Minibinder variants against the Rho-binding antiterminator

The target is the Rho-binding antiterminator from Chromatiaceae.

Target sequence: MPDYIPINCNFHDQLEALATLRKQCHIFYQTMDGKIIETLDTITDIYTKNQEEFTVLGSGEIIRLDRLLEVDGQSYLEMKTSGDS

Starting binder sequence: SPPERLFEEMANRLIAMAREGKSQKEIDAEIERFRKEFRRRLPEEGEIQELIMVFELYSTLIIYAKEKGDKKQEAQYRARREEVKKEILALNQ

Computed backbone of the complex, before any changes:
Amino acid sequence: MPDYIPINCNFHDQLEALATLRKQCHIFYQTMDGKIIETLDTITDIYTKNQEEFTVLGSGEIIRLDRLLEVDGQSYLEMKTSGDS
Amino acid sequence: SPPERLFEEMANRLIAMAREGKSQKEIDAEIERFRKEFRRRLPEEGEIQELIMVFELYSTLIIYAKEKGDKKQEAQYRARREEVKKEILALNQ
Repeated sequence: MPDYIPINCNFHDQLEALATLRKQCHIFYQTMDGKIIETLDTITDIYTKNQEEFTVLGSGEIIRLDRLLEVDGQSYLEMKTSGDS
Repeated sequence: SPPERLFEEMANRLIAMAREGKSQKEIDAEIERFRKEFRRRLPEEGEIQELIMVFELYSTLIIYAKEKGDKKQEAQYRARREEVKKEILALNQ
């Protein structure tokens, strides 16, 4: 039920770059049932559904982008703002 | 939503404190006060959600410090956020 804030283009572009590189990333995120997971995996796809953005991990796990807490030491909020200046 | 409103209130307060030059100790204490208020106002959320919001409060402070170019303050907030991340992960043990 949490409101989804639209993803900044910089954050999206950074995730696409990681997916293109097929880079193993440390991914820290919250599942839909509220559990917290840190895993070493790749980002294989990024897509939009109903104005929400999702990523798919190599494991097949699907994560709404606002549930990504940190990717390789950069928080979602930091990645969102990295291209503003 | 009530969690988002509480987050916005606390984030604004912490930024005001940082702008006023409050010490790291004072900011940490205010975040501890936030944790108690979170438990009181949102008892259905649980400890992991509380800590995620603390993680995001420190992320807000990191962004503020980066905008100011204050690398020492940024490093202090990052160290605190790393402590929160470790606490979250320990609850999954």

Every structure and binding outcome here comes from computation rather than measurement.

Round 1 changes lysine 66 to asparagine in the binder's third helix, where the lysine only grazes target Glu78. The replacement is predicted to be neutral for binding, so the starting design remains the parent sequence, the best so far and the basis for the next round. Asn66 makes no steady contact with the target, and there was probably little to lose.

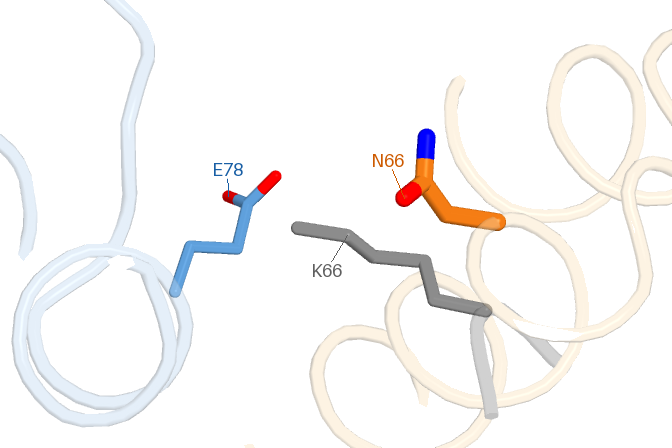
Lysine 66 to asparagine near target Glu78, with the old side chain gray, the new one orange and target residues blue. Dashes in these pictures mark polar contacts in a single prediction; some don't hold up in repeat predictions, and the text doesn't count them.

Round 2 changes isoleucine 88 to leucine in the fourth helix, where the isoleucine rests on the target's strand residues Phe28 and Ile36. For this variant, predicted binding strength grows, and it becomes the parent sequence. Leu88 keeps both partners. Elsewhere, binder Leu89 gains contact with target Ile36 and Ile37, and binder Lys66 forms a salt bridge with target Glu78. Leucine branches farther from the backbone, which may suit both the helix and this hydrophobic patch.

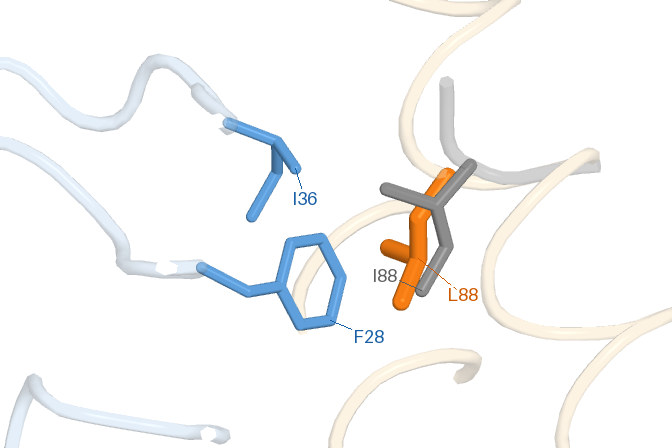
Isoleucine 88 to leucine, with target Phe28 and Ile36.

Round 3 changes leucine 88 to phenylalanine, at the same contact with target Phe28 and Ile36. The prediction is unfavorable, and Leu88 stays. Phe88 holds only Ile36. Binder Phe55 also loses target Phe28 while gaining Ser75, and the links from binder Gln49 to target Gln30 and binder Lys85 to target Glu38 disappear. The ring is probably too bulky and disturbs its neighbors.

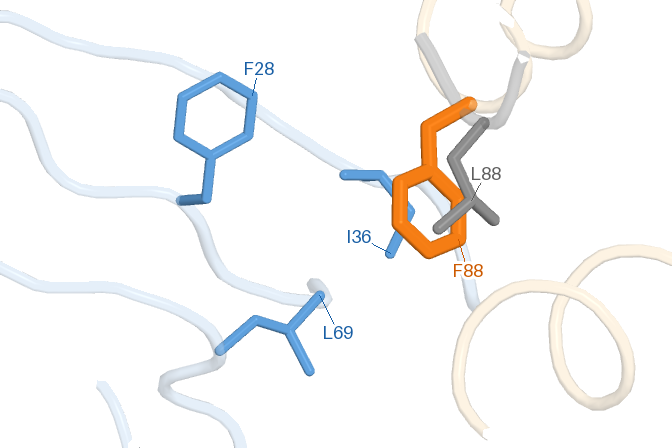
Leucine 88 to phenylalanine, with target Phe28, Ile36 and Leu69.

Round 4 changes lysine 66 to arginine, where the lysine now pairs with target Glu78. According to the structural model, this leaves binding unaffected, and Lys66 stays. Arg66 only brushes target Gln74 and Glu78, suggesting that the salt bridge contributes little.

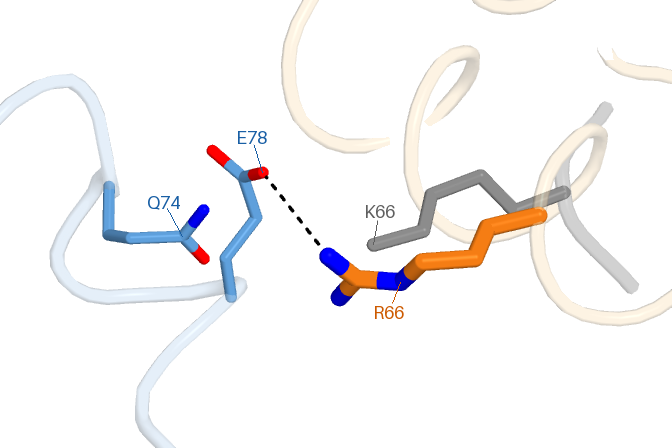
Lysine 66 to arginine, with target Gln74 and Glu78.

Round 5 changes glutamine 49 to glutamate in the third helix, where the glutamine hydrogen-bonds to target Gln30. The computed binding call is no change, and the parent sequence stands. Glu49 makes only faint contact with Gln30, while binder Ser59 settles against target Leu77. The hydrogen bond appears dispensable.

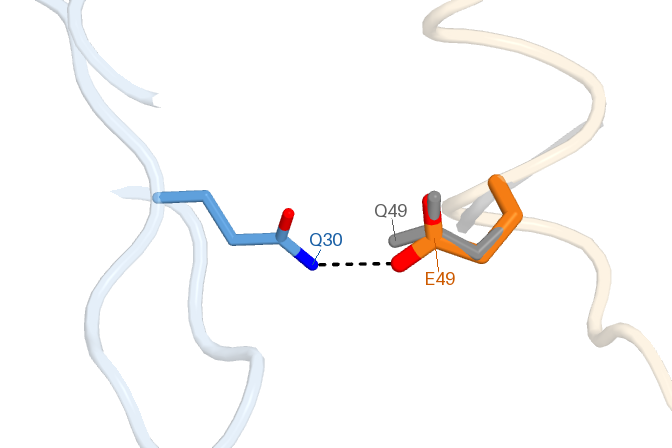
Glutamine 49 to glutamate, with target Gln30.

Round 6 changes phenylalanine 55 to isoleucine in the third helix, where the ring lies against the target's strand residues Phe28, Leu69 and Glu70. The replacement is predicted to be highly detrimental to binding and is dropped. Ile55 reaches only Phe28, and the binder also loses salt bridges to target Glu38 and Glu78. A shorter, branched side chain probably cannot span the surface that the ring covers.

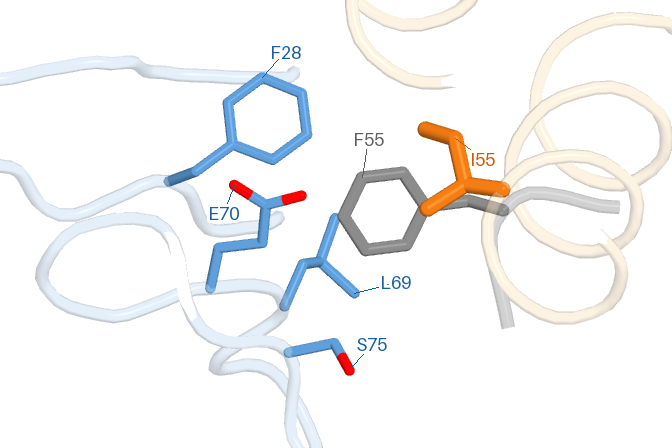
Phenylalanine 55 to isoleucine, with target Phe28, Leu69, Glu70 and Ser75.

Round 7 changes phenylalanine 55 to tyrosine, again over target Phe28, Leu69 and Glu70. For this variant, modelled binding strength holds about level, and Phe55 stays. Tyr55 sits against target Phe28 and Ser75 and hydrogen-bonds to Glu70. Keeping the ring and adding a polar bond may offset the lost contact with Leu69.

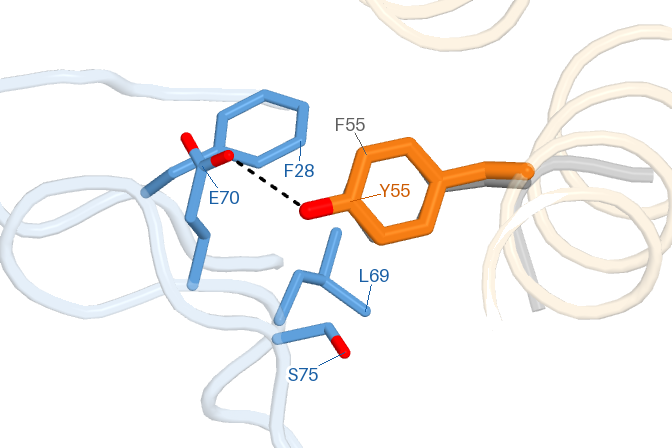
Phenylalanine 55 to tyrosine, with target Phe28, Leu69, Glu70 and Ser75.

Round 8 changes isoleucine 63 to glycine in the third helix, where the isoleucine leans on the target's helical residues Leu77 and Glu78. The prediction is favorable, and Gly63 enters the parent sequence. The glycine scarcely reaches Glu78. Binder Glu56 gains contact with target Leu77, while binder Leu89 loses target Ile36 and Ile37. Glycine usually destabilizes a helix, but removing bulk here may let the two proteins fit together more comfortably.

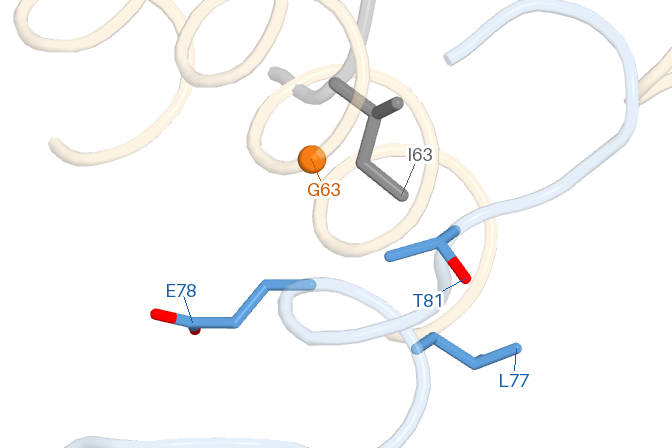
Isoleucine 63 to glycine, with target Leu77, Glu78 and Thr81.

Round 9 changes phenylalanine 55 to methionine, where the ring still covers target Phe28, Leu69 and Glu70. According to the structural model, this greatly decreases binding, and Phe55 stays. Met55 retains only Phe28, as isoleucine did. The position seems to need a flat aromatic ring, with hydrophobicity alone falling short.

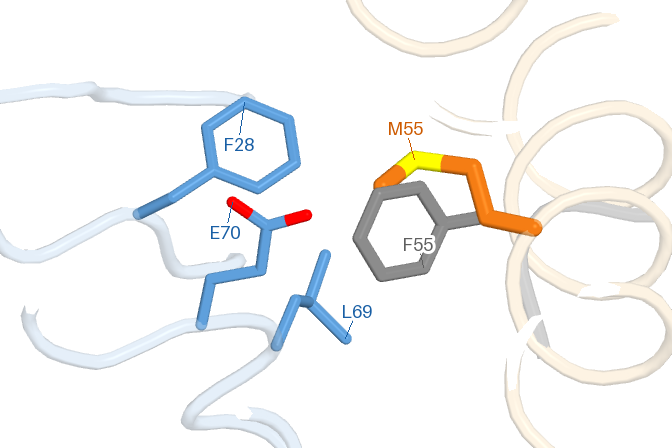
Phenylalanine 55 to methionine, with target Phe28, Leu69 and Glu70.

Round 10 changes phenylalanine 7 to methionine in the first helix, where the ring skims target Leu77. The computed call is no change in binding, and Phe7 stays. Met7 touches Leu77 just as lightly, and binder Glu4 comes near the similarly charged target Asp66. Position 7 is probably too peripheral for this replacement to matter.

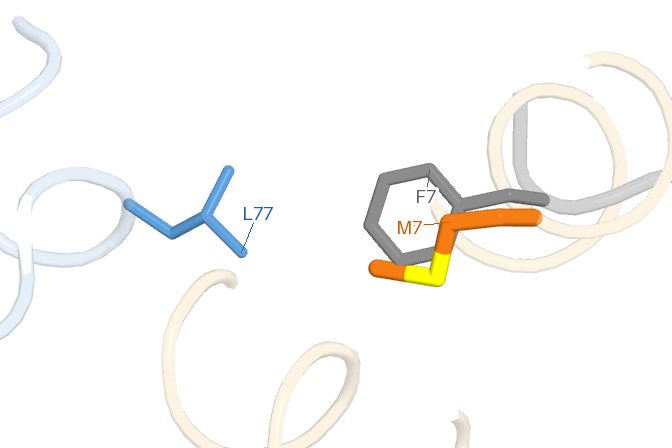
Phenylalanine 7 to methionine, with target Leu77.

Round 11 changes glycine 63 to asparagine, where the glycine has only slight contact with target Glu78. The replacement is predicted to be detrimental to binding, and Gly63 stays. Asn63 presses against target Glu78 and Lys80 and hydrogen-bonds to the Lys80 backbone, while binder Lys66 bonds to the Glu78 backbone. These added contacts do not explain the loss, though crowding might.

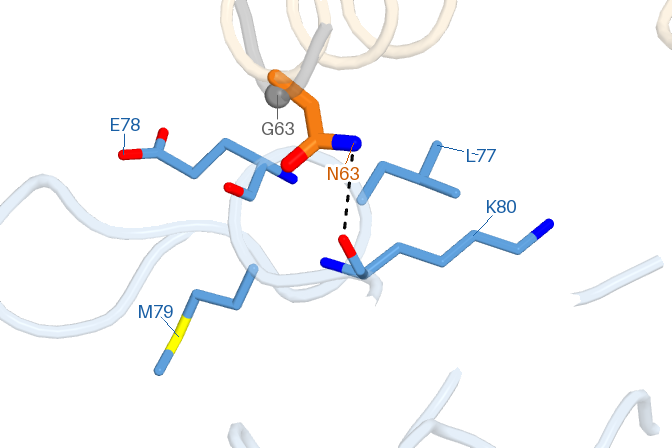
Glycine 63 to asparagine, with target Leu77, Glu78, Met79 and Lys80.

Round 12 changes serine 59 to tryptophan in the third helix, where the serine hydrogen-bonds to target Ser75 and touches Leu77. For this variant, predicted binding strength shrinks sharply, and Ser59 stays. Trp59 lies against target Gln74, Ser75 and Leu77, but the hydrogen bond is gone and the binder shifts. Binder Ile52, Glu56 and Ile62 lose their contacts with target Gln30, Leu77 and Glu78, respectively. The large ring likely wedges the surfaces apart.

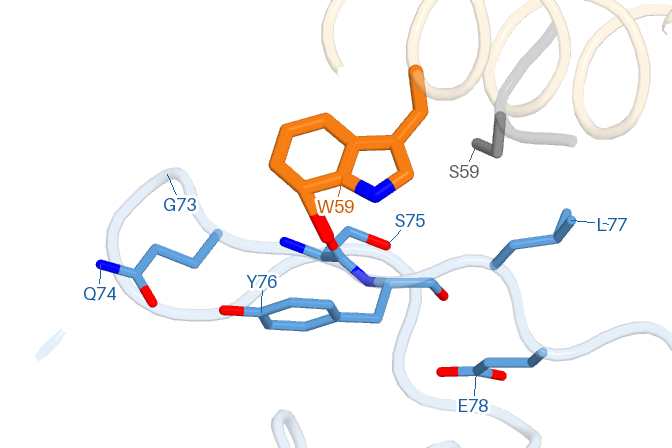
Serine 59 to tryptophan, with target residues Gly73 through Glu78.

Round 13 changes glutamate 4 to asparagine in the first helix, where the glutamate makes marginal contact with Asp3 in the target's N-terminal loop. The prediction is favorable, and Asn4 joins the parent sequence. It hydrogen-bonds to the Asp3 backbone and rests on target Ile5, while binder Ser1 also meets Asp3. A neutral amide probably approaches this acidic stretch more easily than a negative carboxylate does.

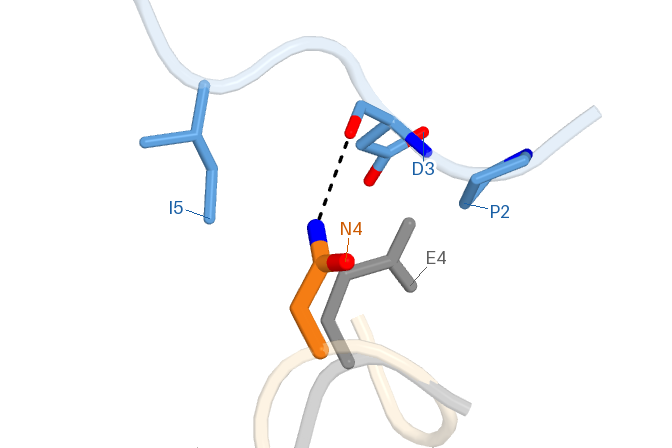
Glutamate 4 to asparagine, with target Pro2, Asp3 and Ile5.

Round 14 changes serine 59 to histidine, where the serine still bonds to target Ser75 and touches Leu77. According to the structural model, this greatly decreases binding, and Ser59 stays. His59 contacts Ser75 without the hydrogen bond, and the binder shifts again. Binder Ser1 and Asn4 lose their packing against the target's N-terminal loop, and binder Glu56 loses a salt bridge with target Arg67. Even this smaller ring seems too large for the site.

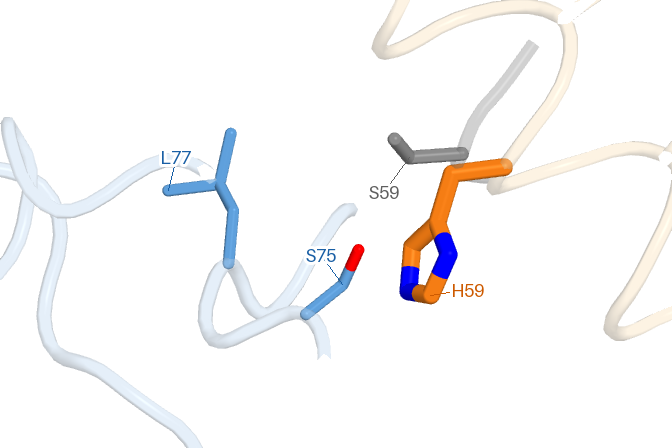
Serine 59 to histidine, with target Ser75 and Leu77.

Round 15 changes arginine 81 to glutamine in the fourth helix. The arginine forms salt bridges with target Glu70 and Glu78 and hydrogen bonds with target Ser75 and the Gly73 backbone. The computed binding call is a loss, and Arg81 stays. Gln81 hardly reaches Glu70, presumably because it lacks the length and charge to sustain that network. A new hydrogen bond from binder Ser1 to target Asp3 and closer contact between binder Phe7 and target Leu77 do not make up for it.

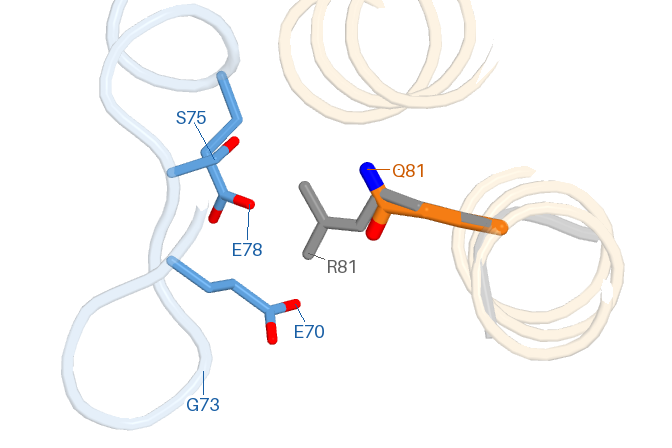
Arginine 81 to glutamine, with target Glu70, Gly73, Ser75 and Glu78.

Round 16 changes glycine 63 to histidine, where the glycine lightly brushes target Leu77 and Glu78. The replacement is predicted to be detrimental to binding, and Gly63 stays. His63 contacts target Glu78 and Lys80, and both it and binder Lys66 hydrogen-bond to the Glu78 backbone. Again the added contacts do not account for the result. Isoleucine, asparagine and histidine all rank below glycine, which suggests that space is limited here.

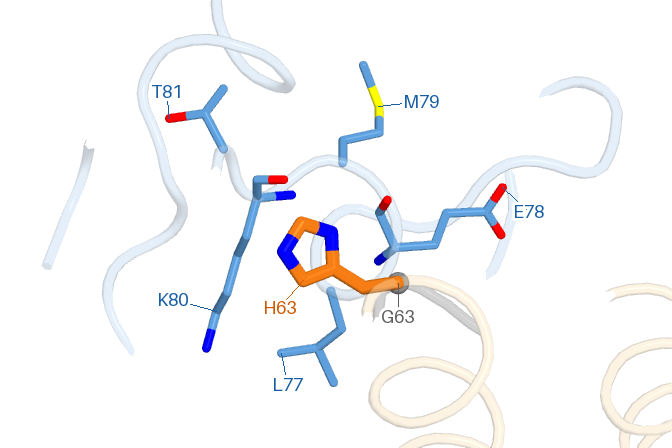
Glycine 63 to histidine, with target residues Leu77 through Thr81.

The best design of the series combines isoleucine 88 to leucine, isoleucine 63 to glycine and glutamate 4 to asparagine. It is predicted to bind far better than the starting design, and its interface is modelled with confidence.

Final binder sequence: SPPNRLFEEMANRLIAMAREGKSQKEIDAEIERFRKEFRRRLPEEGEIQELIMVFELYSTLIGYAKEKGDKKQEAQYRARREEVKKELLALNQ

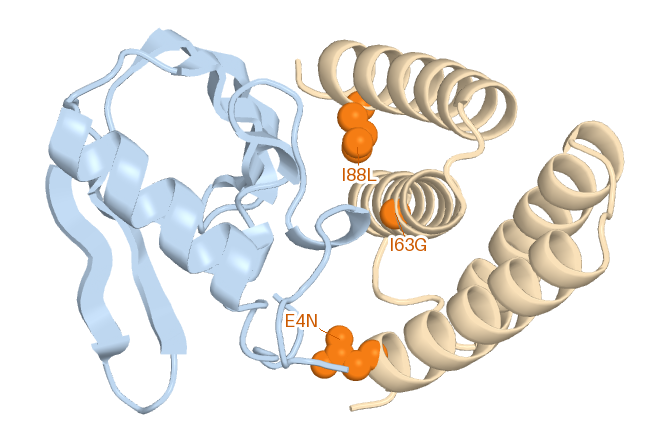
The final complex, with the target pale blue, the binder pale orange and the side chains that differ from the start as orange spheres.

The predictions favor a binder whose third and fourth helices cover target Phe28, Ile36 and Leu69 with hydrophobic side chains. That means an aromatic ring at binder position 55, either phenylalanine or tyrosine, and leucine at 88. Binder Ile48, Ile52 and Leu89 complete this patch, though they were not varied. Beside it, the predictions favor arginine at 81 to bridge target Glu70 and Glu78, with the untested binder Arg78 and Lys85 supplying further salt bridges. They also favor a small hydrogen-bonding serine at 59, glycine at 63 and a neutral asparagine at 4, while positions 7, 49 and 66 tolerate the replacements tried. The choices to avoid are non-aromatic side chains at 55, rings at 59, added bulk at 63, phenylalanine at 88 and a shorter, uncharged residue at 81.